# An antibody Fv against a bacterial DUF2442 domain-containing protein

Target, a bacterial DUF2442 domain-containing protein: MDITHVEAIANHRLRVTFREHGSKIFDLRPYLGKGIFKELKNERYFRKVRIVRGGIEWPHQQDLSAETLYYRSVPLR

Starting antibody Fv: VH: QVQLQQSGPELVKPGASVKISCKASGYIFDLDTSSWVKQRPGEGPEWIGRILMEVGKSSSTGKFKDKATLTADKSSNTAYIHLSSLTSEDSAVYFCARRDPLANRYYWGQGTTLTVSS VL: DIQMTQSPASLSASVGEAVTITCRLSENVYNYLAWYQQKQGKSPQLLVYRASNLAEGVPSRFSGSGSGTQFSLKINSLQPEDFGTYYCQHRSHDSYTFGGGTKLEIK

Backbone model:
């Protein structure tokens, strides 16, 4: 699963675009109270997400794999 | 505290199949993946594949495509590796591992020794 | 096919010394390189991820460095519990490759 675009959108969600599989929405809200993902509550920090090989990451080492994003996201409308 | 407990050692004949389990206890986040690693005596570890526990989707290297099947039972928080058509080359210690991305932590099972002997 | 070469293959050192283990790869893997410690009869344990980040609970005497095709693990002030075998690991999207290992013996 190759990610070509990631965008932080309202309500701590990500719009993730996959090469050949379209865009999907991943909701971070269930995880904002857990471990190092607590830092993602800050909207300015949440927007610092970037594409890396095999997934996405934030500056302080929060990451999600492309497979997790693909299979756990819902289709974009 | 997360602990991974693997099933006990297996002594089997060539041609048989075996299923090794890896049960996690303690709190596990639903973003977990479970990985499997093979290690023959005197050799380095060899990655087999992984499974996304929540959705049951797995991937493995081509070398293990026809040898290993990875499955998961989310309700019991247990991952499985099924090894088929066993030969002496399958004799090894098999480890499970999990990564919790929410805590950025890695957990390993104690290993399961498989001996394939005539 | 990424080829990984660890050096040295074996190493003896005294408690309190510093040692460096290297890992060279046939392709650029950016910073997607991990280091593991394995004691005999035990599972591998993560020491360093993404080239230079210490895993939780790993003593600060361990440090990782490098990027691209060459990486190093340094252990400052060796302790008796540091003996064992050390592996580098490259993580690709679809597979994970381990190096051949470095056996560290403490005198």
């Amino acid at each position: 699963m190759d990610i070509t675009h990631v965008e932080a959108i309202a309500n701590h969600r990500l719009r993730v675009t996959f090469r050949e599989h379209g865009s999907k929405i991943f909701d971070l809200r269930p995880y904002l109270g857990k471990g190092i993902f607590k830092e993602l509550k800050n909207e300015r920090y949440f927007r610092k997400v970037r594409i890396v090989r095999g997934g996405i990451e934030w500056p302080h080492q929060q990451d999600l794999s492309a497979e997790t994003l693909y299979y756990r996201s819902v289709p974009l409308r | 505290q997360v602990q991974l407990q693997q099933s006990g050692p297996e002594l089997v004949k060539p041609g048989a199949s075996v299923k090794i389990s890896c049960k996690a206890s303690g709190y596990i986040f639903d973003l977990d993946t479970s990985s499997w690693v093979k290690q023959r005596p005197g050799e380095g570890p060899e990655w087999i594949g992984r499974i996304l526990m929540e959705v049951g989707k797995s991937s493995s290297t081509g070398k293990f495509k026809d040898k290993a099947t990875l499955t998961a039972d989310k309700s019991s928080n247990t991952a499985y590796i099924h090894l088929s058509s066993l030969t002496s080359e399958d004799s090894a210690v098999y480890f499970c591992a999990r990564r919790d991305p929410l805590a950025n932590r890695y957990y390993w099972g104690q290993g399961t020794t498989l001996t394939v002997s005539s | 096919d990424i080829q990984m070469t660890q050096s040295p293959a074996s190493l003896s050192a005294s408690v309190g010394e510093a040692v460096t283990i290297t890992c060279r790869l046939s392709e650029n893997v950016y910073n997607y390189l991990a280091w593991y410690q394995q004691k005999q009869g035990k599972s591998p344990q993560l020491l360093v991820y993404r080239a230079s980040n210490l895993a939780e609970g790993v003593p600060s005497r361990f440090s990782g460095s490098g990027s691209g095709t060459q990486f190093s693990l340094k252990i400052n002030s060796l302790q008796p519990e540091d003996f064992g075998t050390y592996y580098c690991q490259h993580r690709s999207h679809d597979s994970y490759t381990f190096g051949g290992g470095t056996k560290l013996e403490i005198k």

The site combined helical residues of the target (Tyr31, Ile36, Phe37, Glu67, Tyr71, Arg72), an acidic strand surface (Glu57, Asp63) and loops around Lys34 and Gly54. The heavy chain covered the helices, the light chain reached the Gly54 loop, and both met the acidic surface. Numbering is sequential along each chain rather than by an antibody scheme.

Every structure and binding effect described here was computed, not measured. Each mutant was built on, and compared with, the best design so far, called the template.

## The Tyr31 region and the edges of the site

Heavy-chain Tyr106Phe altered a CDR-H3 residue with no steady target contact. Predicted binding was essentially unchanged. Phenylalanine also stayed clear of the target, so the hydroxyl appeared to matter little.

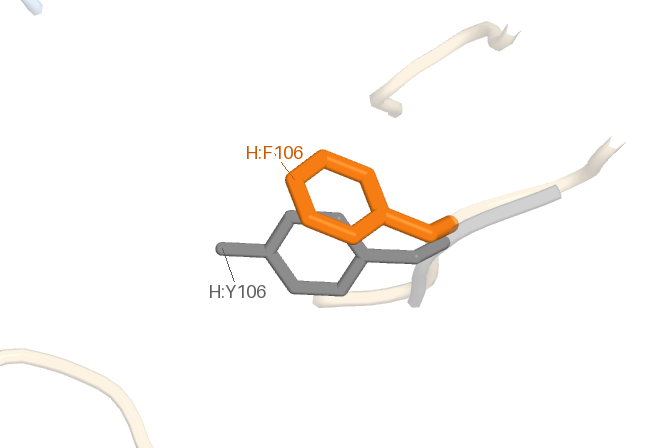
Heavy-chain Tyr106Phe, with the old side chain gray and the new one orange; target residues, blue in other close-ups, are too distant to be drawn. Dashes in these pictures mark polar contacts in a single prediction; only those that persist from model to model count as bonds in the text.

Heavy-chain Asp30Ile replaced a CDR-H1 aspartate that hydrogen-bonded to and packed against target Tyr31, and held target Arg72 through a salt bridge and a backbone hydrogen bond. The mutant was predicted to bind more weakly. Isoleucine kept only the Tyr31 packing, and heavy-chain Leu102 lost its own contact with that ring. Heavy-chain Glu54 picked up a salt bridge to Arg72, apparently too little to replace the carboxylate at position 30.

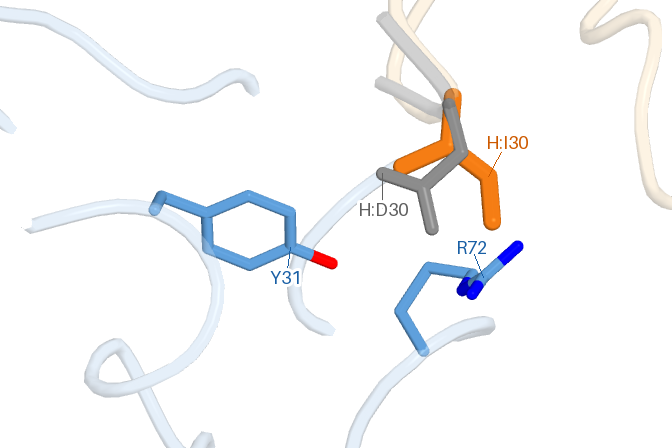
Heavy-chain Asp30Ile with target Tyr31 and Arg72.

Light-chain Asn53Thr changed a CDR-L2 residue that only grazed target Gln61. The calculation had no clear preference. Threonine hydrogen-bonded to Gln61, but such a bond may gain little over one to water.

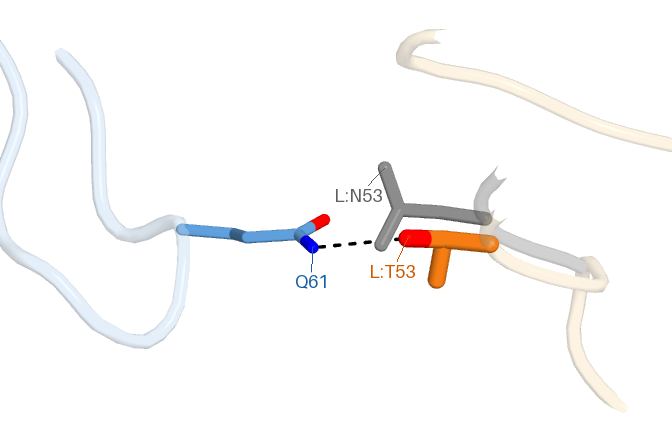
Light-chain Asn53Thr with target Gln61.

The next mutant combined heavy-chain Phe29Ile, Leu31Ile and Arg99Tyr. The old residues had, respectively, rested on target Lys34, packed against Tyr31 and formed a salt bridge with Asp63. Predicted binding stayed about level. Both isoleucines packed on target Tyr31, Ile31 also reached Thr68, and Tyr99 hydrogen-bonded to Asp63. The set was tolerated, though gains and losses could have cancelled.

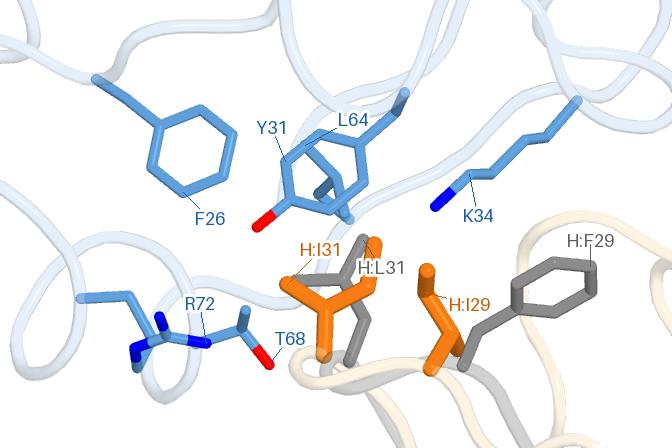
Heavy-chain Leu31Ile and Phe29Ile with target Phe26, Tyr31, Lys34 and Thr68.

Heavy-chain Phe29Arg and Leu31Ile, at the contacts with target Lys34 and Tyr31, were joined by light-chain Arg50Leu, whose arginine had paired with target Glu57 and Asp63. The calculation strongly disfavored this mutant and could not place it reliably on the target. Since Leu31Ile had been tolerated in other company, the likelier causes were a positive charge near Lys34 or the loss of one at the acidic surface.

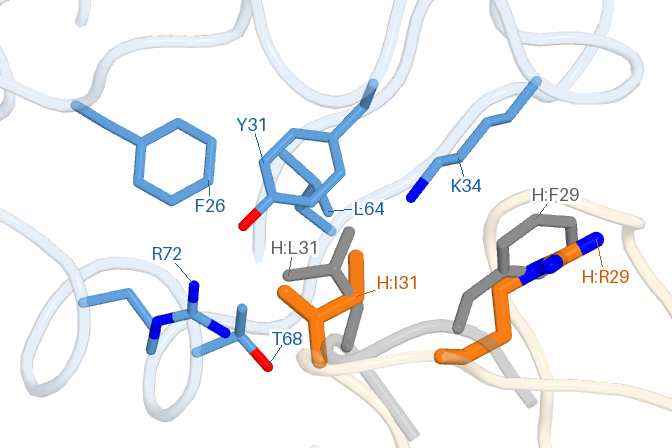
Heavy-chain Leu31Ile and Phe29Arg with target Tyr31, Lys34 and Arg72.

## The Arg53 loop

Light-chain Ser92Asp and Asp94Thr came together in CDR-L3. Ser92 had made no steady contact, while Asp94 had sat near the like charge of target Glu67. This mutant was predicted to bind more tightly and became the template. Asp92 formed a salt bridge with target Arg53, and Thr94 brushed Arg53 and Gly54. Moving the negative charge from an acidic neighbor to a basic one plausibly explained the gain, though neither change was tested alone.

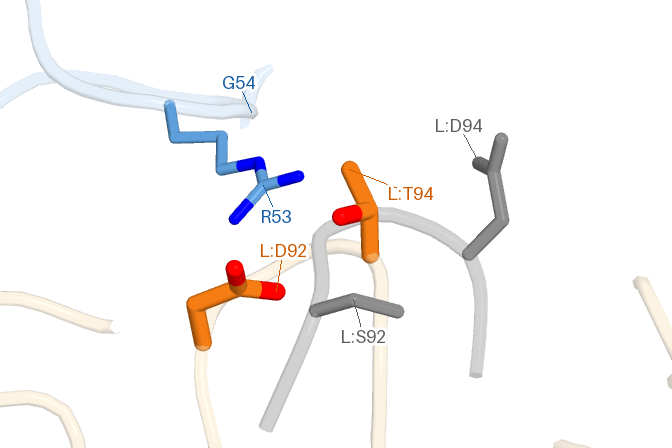
Light-chain Asp94Thr and Ser92Asp with target Arg53 and Gly54, the old binder laid onto the new pose.

## The helix from Glu67 to Arg72 and its surroundings

Heavy-chain Val55Gly removed a CDR-H2 side chain that had packed against target Tyr71 in the starting design. Weaker binding was predicted. Glycine made no steady contact, and heavy-chain Leu52 lost its packing on Glu67. The valine may have both covered the helix and steadied the loop.

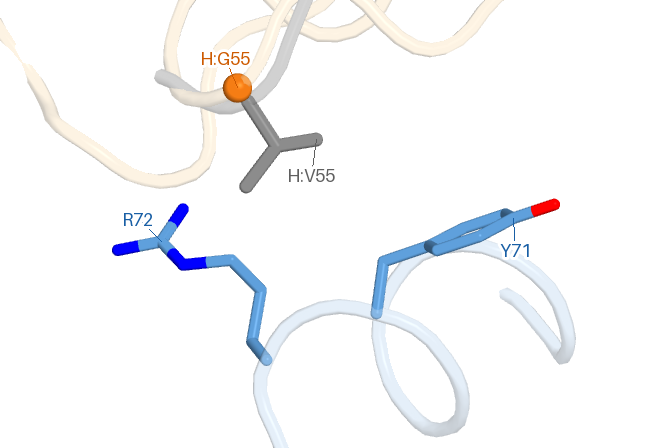
Heavy-chain Val55Gly with target Tyr71 and Arg72.

Heavy-chain Leu31Lys replaced a leucine that lay against target Tyr31 and Arg72. It was predicted to bind much more weakly. Lysine kept both contacts and added a backbone hydrogen bond to Arg72, but that arginine lost its salt bridge with heavy-chain Asp30 and its packing with heavy-chain Glu54. A positive charge probably suited neither this largely nonpolar spot nor the neighboring arginine.

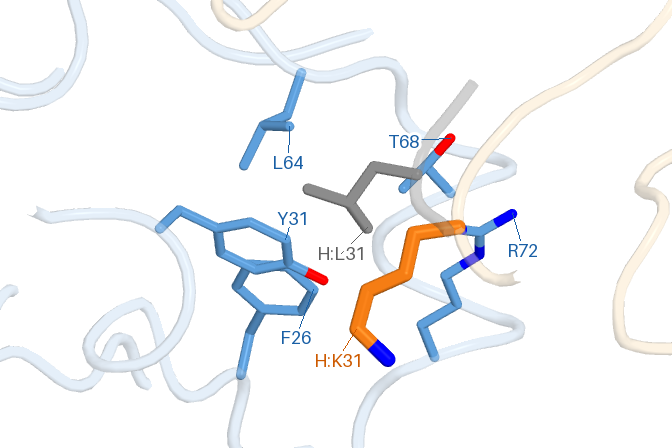
Heavy-chain Leu31Lys with target Phe26, Tyr31, Leu64 and Arg72.

Heavy-chain Tyr27Ala, Leu52Ile and Pro101Gly were made together. In this template Tyr27 had no steady contact, Leu52 packed on target Glu67, and Pro101 grazed Ile36, Phe37 and Asp63. The combination was disfavored by the calculation. Ile52 packed on Glu67 and Tyr71, Ala27 stayed clear, and Gly101 merely brushed Phe37. The contacts offered little explanation; a more flexible CDR-H3 or a poorer fit at position 52 was possible.

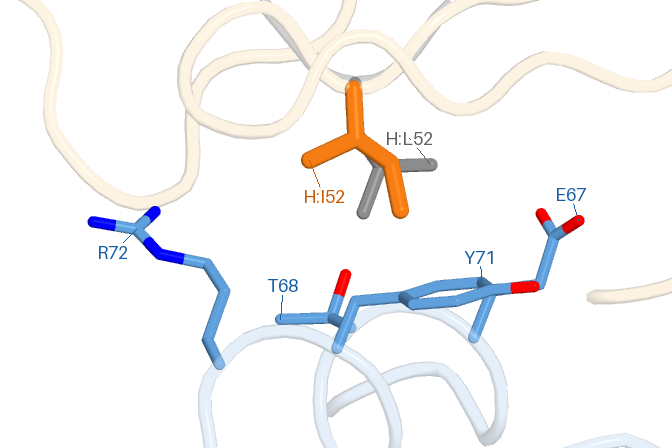
Heavy-chain Leu52Ile with target Glu67, Thr68, Tyr71 and Arg72.

Heavy-chain Tyr27Trp enlarged that same unengaged tyrosine, while Arg99Pro removed the salt bridge to target Asp63. The pair was predicted to bind far more weakly. Trp27 packed on target Lys34 and light-chain Arg50 paired with Asp63, but Pro99 made no steady contact and heavy-chain Leu102 lost its packing on Tyr31. Proline may have distorted CDR-H3, although its effect was not isolated.

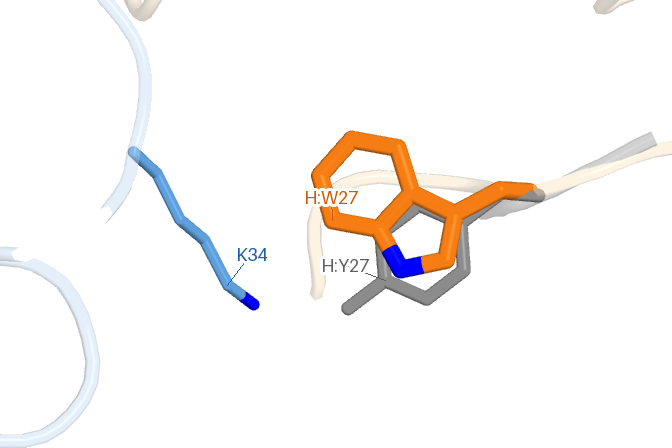
Heavy-chain Tyr27Trp with target Lys34.

Heavy-chain Leu31Trp was combined with light-chain Tyr32Asn and His90Tyr. The leucine had packed on target Tyr31 and Arg72, the tyrosine had hydrogen-bonded to Glu57, and the histidine had skimmed Arg53. The calculation heavily disfavored the mutant. Neither Trp31 nor Asn32 held a steady contact, and Tyr90 still only skimmed Arg53. Tryptophan may have been too bulky and asparagine too short.

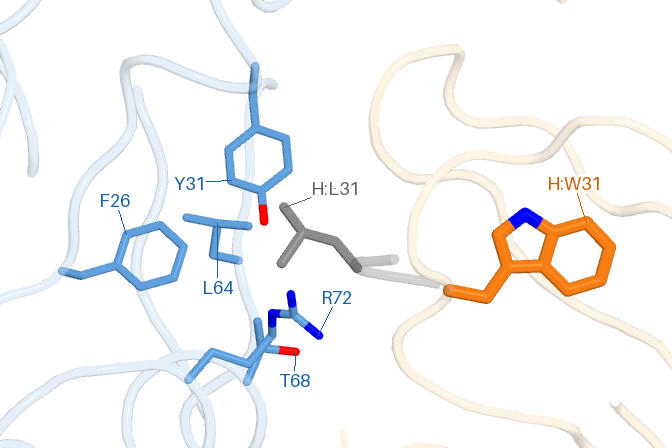
Heavy-chain Leu31Trp with target Phe26, Tyr31, Leu64 and Arg72.

Heavy-chain Leu52Val shortened the side chain resting on target Glu67. Much weaker binding was predicted. Valine hardly reached Glu67 or Tyr71, and light-chain His93 lost its packing on target Ser65. Together with the isoleucine mutant, this suggested that both leucine's reach and its shape mattered.

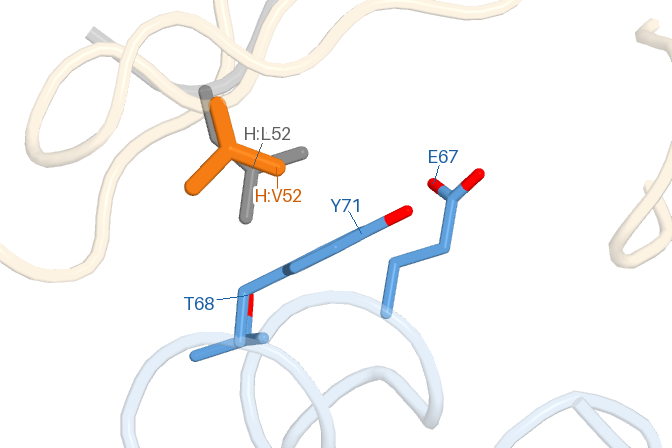
Heavy-chain Leu52Val with target Glu67, Thr68 and Tyr71.

## The patch between Tyr31 and Phe37

Heavy-chain Leu102Phe changed a CDR-H3 residue that packed against target Tyr31, Lys34 and Phe37 and made a backbone-to-backbone hydrogen bond with Ile36. The calculation favored it, and it became the template. Phenylalanine kept the same partners, although light-chain Arg50 stopped packing on Gln61. The larger ring probably filled this aromatic patch better.

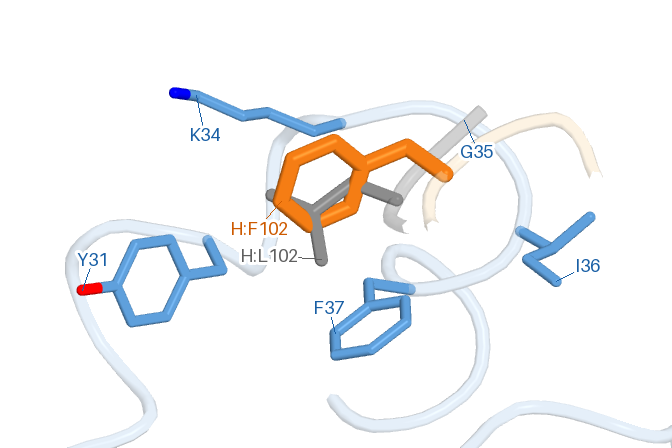
Heavy-chain Leu102Phe with target Tyr31, Lys34, Ile36 and Phe37.

Heavy-chain Phe102Leu reversed that change, alongside Ile28Leu, at a position without steady contact, and Glu54Met, at one packing on target Arg72. This mutant was predicted to bind more weakly. All three positions kept their contact patterns. The result agreed with a preference for phenylalanine at 102, though losing an acid near Arg72 could also have contributed.

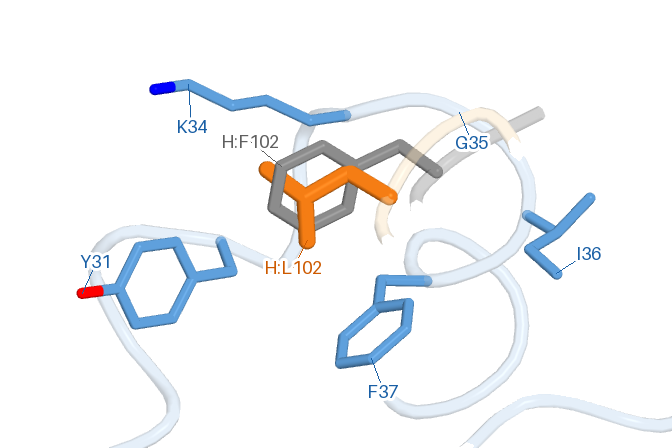
Heavy-chain Phe102Leu with target Tyr31, Lys34, Ile36 and Phe37.

## The charged residues and the Gly54 loop

Heavy-chain Asp30Lys, Leu31Asn and Arg99Lys were combined. Asp30 and Leu31 had packed on target Tyr31, Asp30 had paired with Arg72, and Arg99 with Asp63. The mutant was strongly disfavored by the calculation. Lys99 kept its salt bridge, and Asn31 met Thr68 and hydrogen-bonded to Arg72, but Lys30 made no steady contact. Reversing the charge beside Arg72 and giving up the Tyr31 packing were the likely costs.

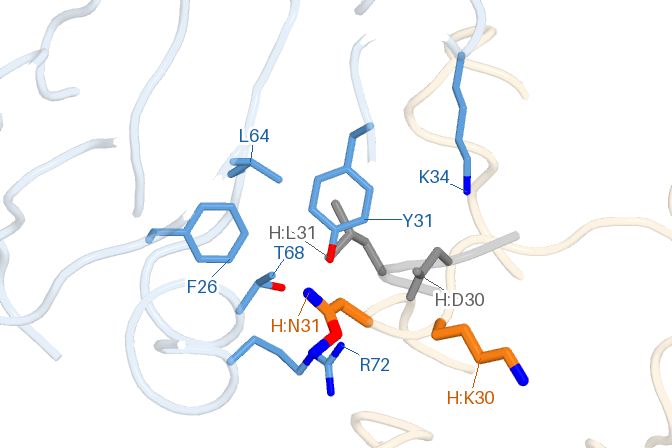
Heavy-chain Leu31Asn and Asp30Lys with target Tyr31, Thr68 and Arg72.

Heavy-chain Arg50Ser removed a CDR-H2 salt bridge to target Glu67. Predicted binding hardly moved. Serine made no steady contact, suggesting that the bridge had contributed little overall.

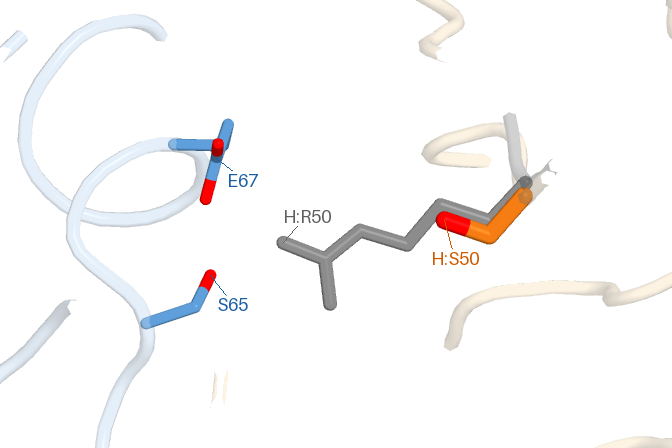
Heavy-chain Arg50Ser with target Ser65 and Glu67.

Heavy-chain Phe29Ser and Ser34Met, at positions without steady contact in this template, were combined with Arg99Tyr, at the salt bridge to target Asp63. Tighter binding was predicted, and the mutant became the template. Tyr99 hydrogen-bonded to Asp63, Ser29 brushed Lys34, and Met34 stayed off the target. Heavy-chain Tyr27 regained a hydrogen bond to Lys34, while Asp30 hydrogen-bonded to Tyr31 and packed on Arg72, which heavy-chain Glu54 no longer did. CDR-H1 may have settled better, but no single change could be credited.

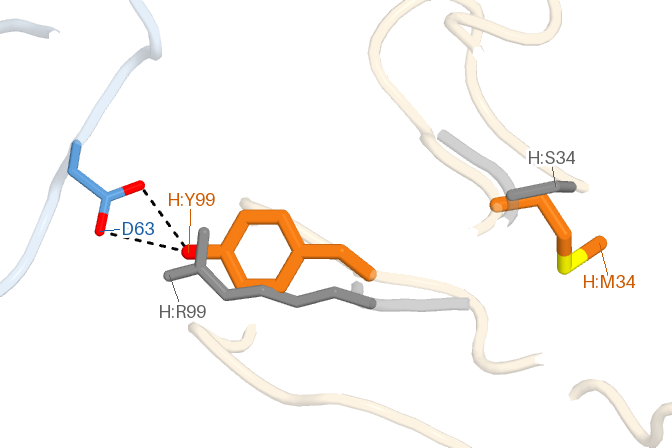
Heavy-chain Arg99Tyr and Ser34Met with target Asp63.

Heavy-chain Leu31Asp was paired with light-chain His93Leu. The leucine had packed on target Phe26 and Tyr31, and the histidine on Gly54, Gly55, Asp63 and Ser65. The mutant was predicted to bind much more weakly. Leu93 kept the histidine's partners, whereas Asp31 traded aromatic packing for a hydrogen bond to Thr68, and heavy-chain Asp30 lost its Tyr31 hydrogen bond and Arg72 packing. New contacts elsewhere did not compensate. A charge in the nonpolar spot was the likelier cause, though this was not isolated.

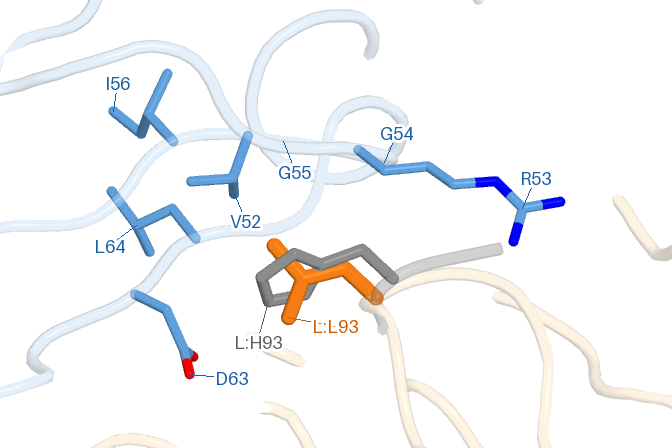
Light-chain His93Leu with target Gly54, Gly55 and Asp63.

## The whole interface

The best design carried light-chain Ser92Asp and Asp94Thr with heavy-chain Phe29Ser, Ser34Met, Arg99Tyr and Leu102Phe. It was predicted to bind far more tightly than the starting Fv, with a confidently modelled interface.

Its sequence: VH: QVQLQQSGPELVKPGASVKISCKASGYISDLDTMSWVKQRPGEGPEWIGRILMEVGKSSSTGKFKDKATLTADKSSNTAYIHLSSLTSEDSAVYFCARYDPFANRYYWGQGTTLTVSS VL: DIQMTQSPASLSASVGEAVTITCRLSENVYNYLAWYQQKQGKSPQLLVYRASNLAEGVPSRFSGSGSGTQFSLKINSLQPEDFGTYYCQHRDHTSYTFGGGTKLEIK

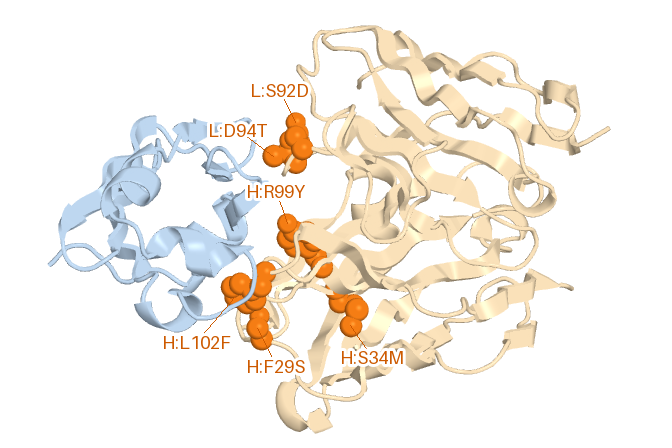
The final complex, target pale blue and binder pale orange, with side chains that differ from the start as orange spheres.

The predictions favored fitted nonpolar side chains on the heavy chain: phenylalanine at 102 against target Tyr31 and Phe37, leucine at 31 against Phe26 and Tyr31, leucine at 52 on Glu67 and Tyr71, and valine rather than glycine at 55.

They also favored acids facing the target's arginines: heavy-chain Asp30 at Arg72, and light-chain Asp92 at Arg53 together with a neutral residue at 94. Target Asp63 accepted tyrosine or arginine at heavy-chain 99. Light-chain Tyr32 and Arg50 at Glu57, and His93 on the Gly54 loop, looked worth keeping, although they were changed only in combinations. The salt bridge to Glu67 appeared dispensable.

The calculation disfavored losing the acid at heavy-chain 30, shortening heavy-chain 52 and placing lysine at heavy-chain 31. Mutants with polar or bulky residues at heavy-chain 31, or proline at heavy-chain 99, were also strongly disfavored, though always alongside other changes.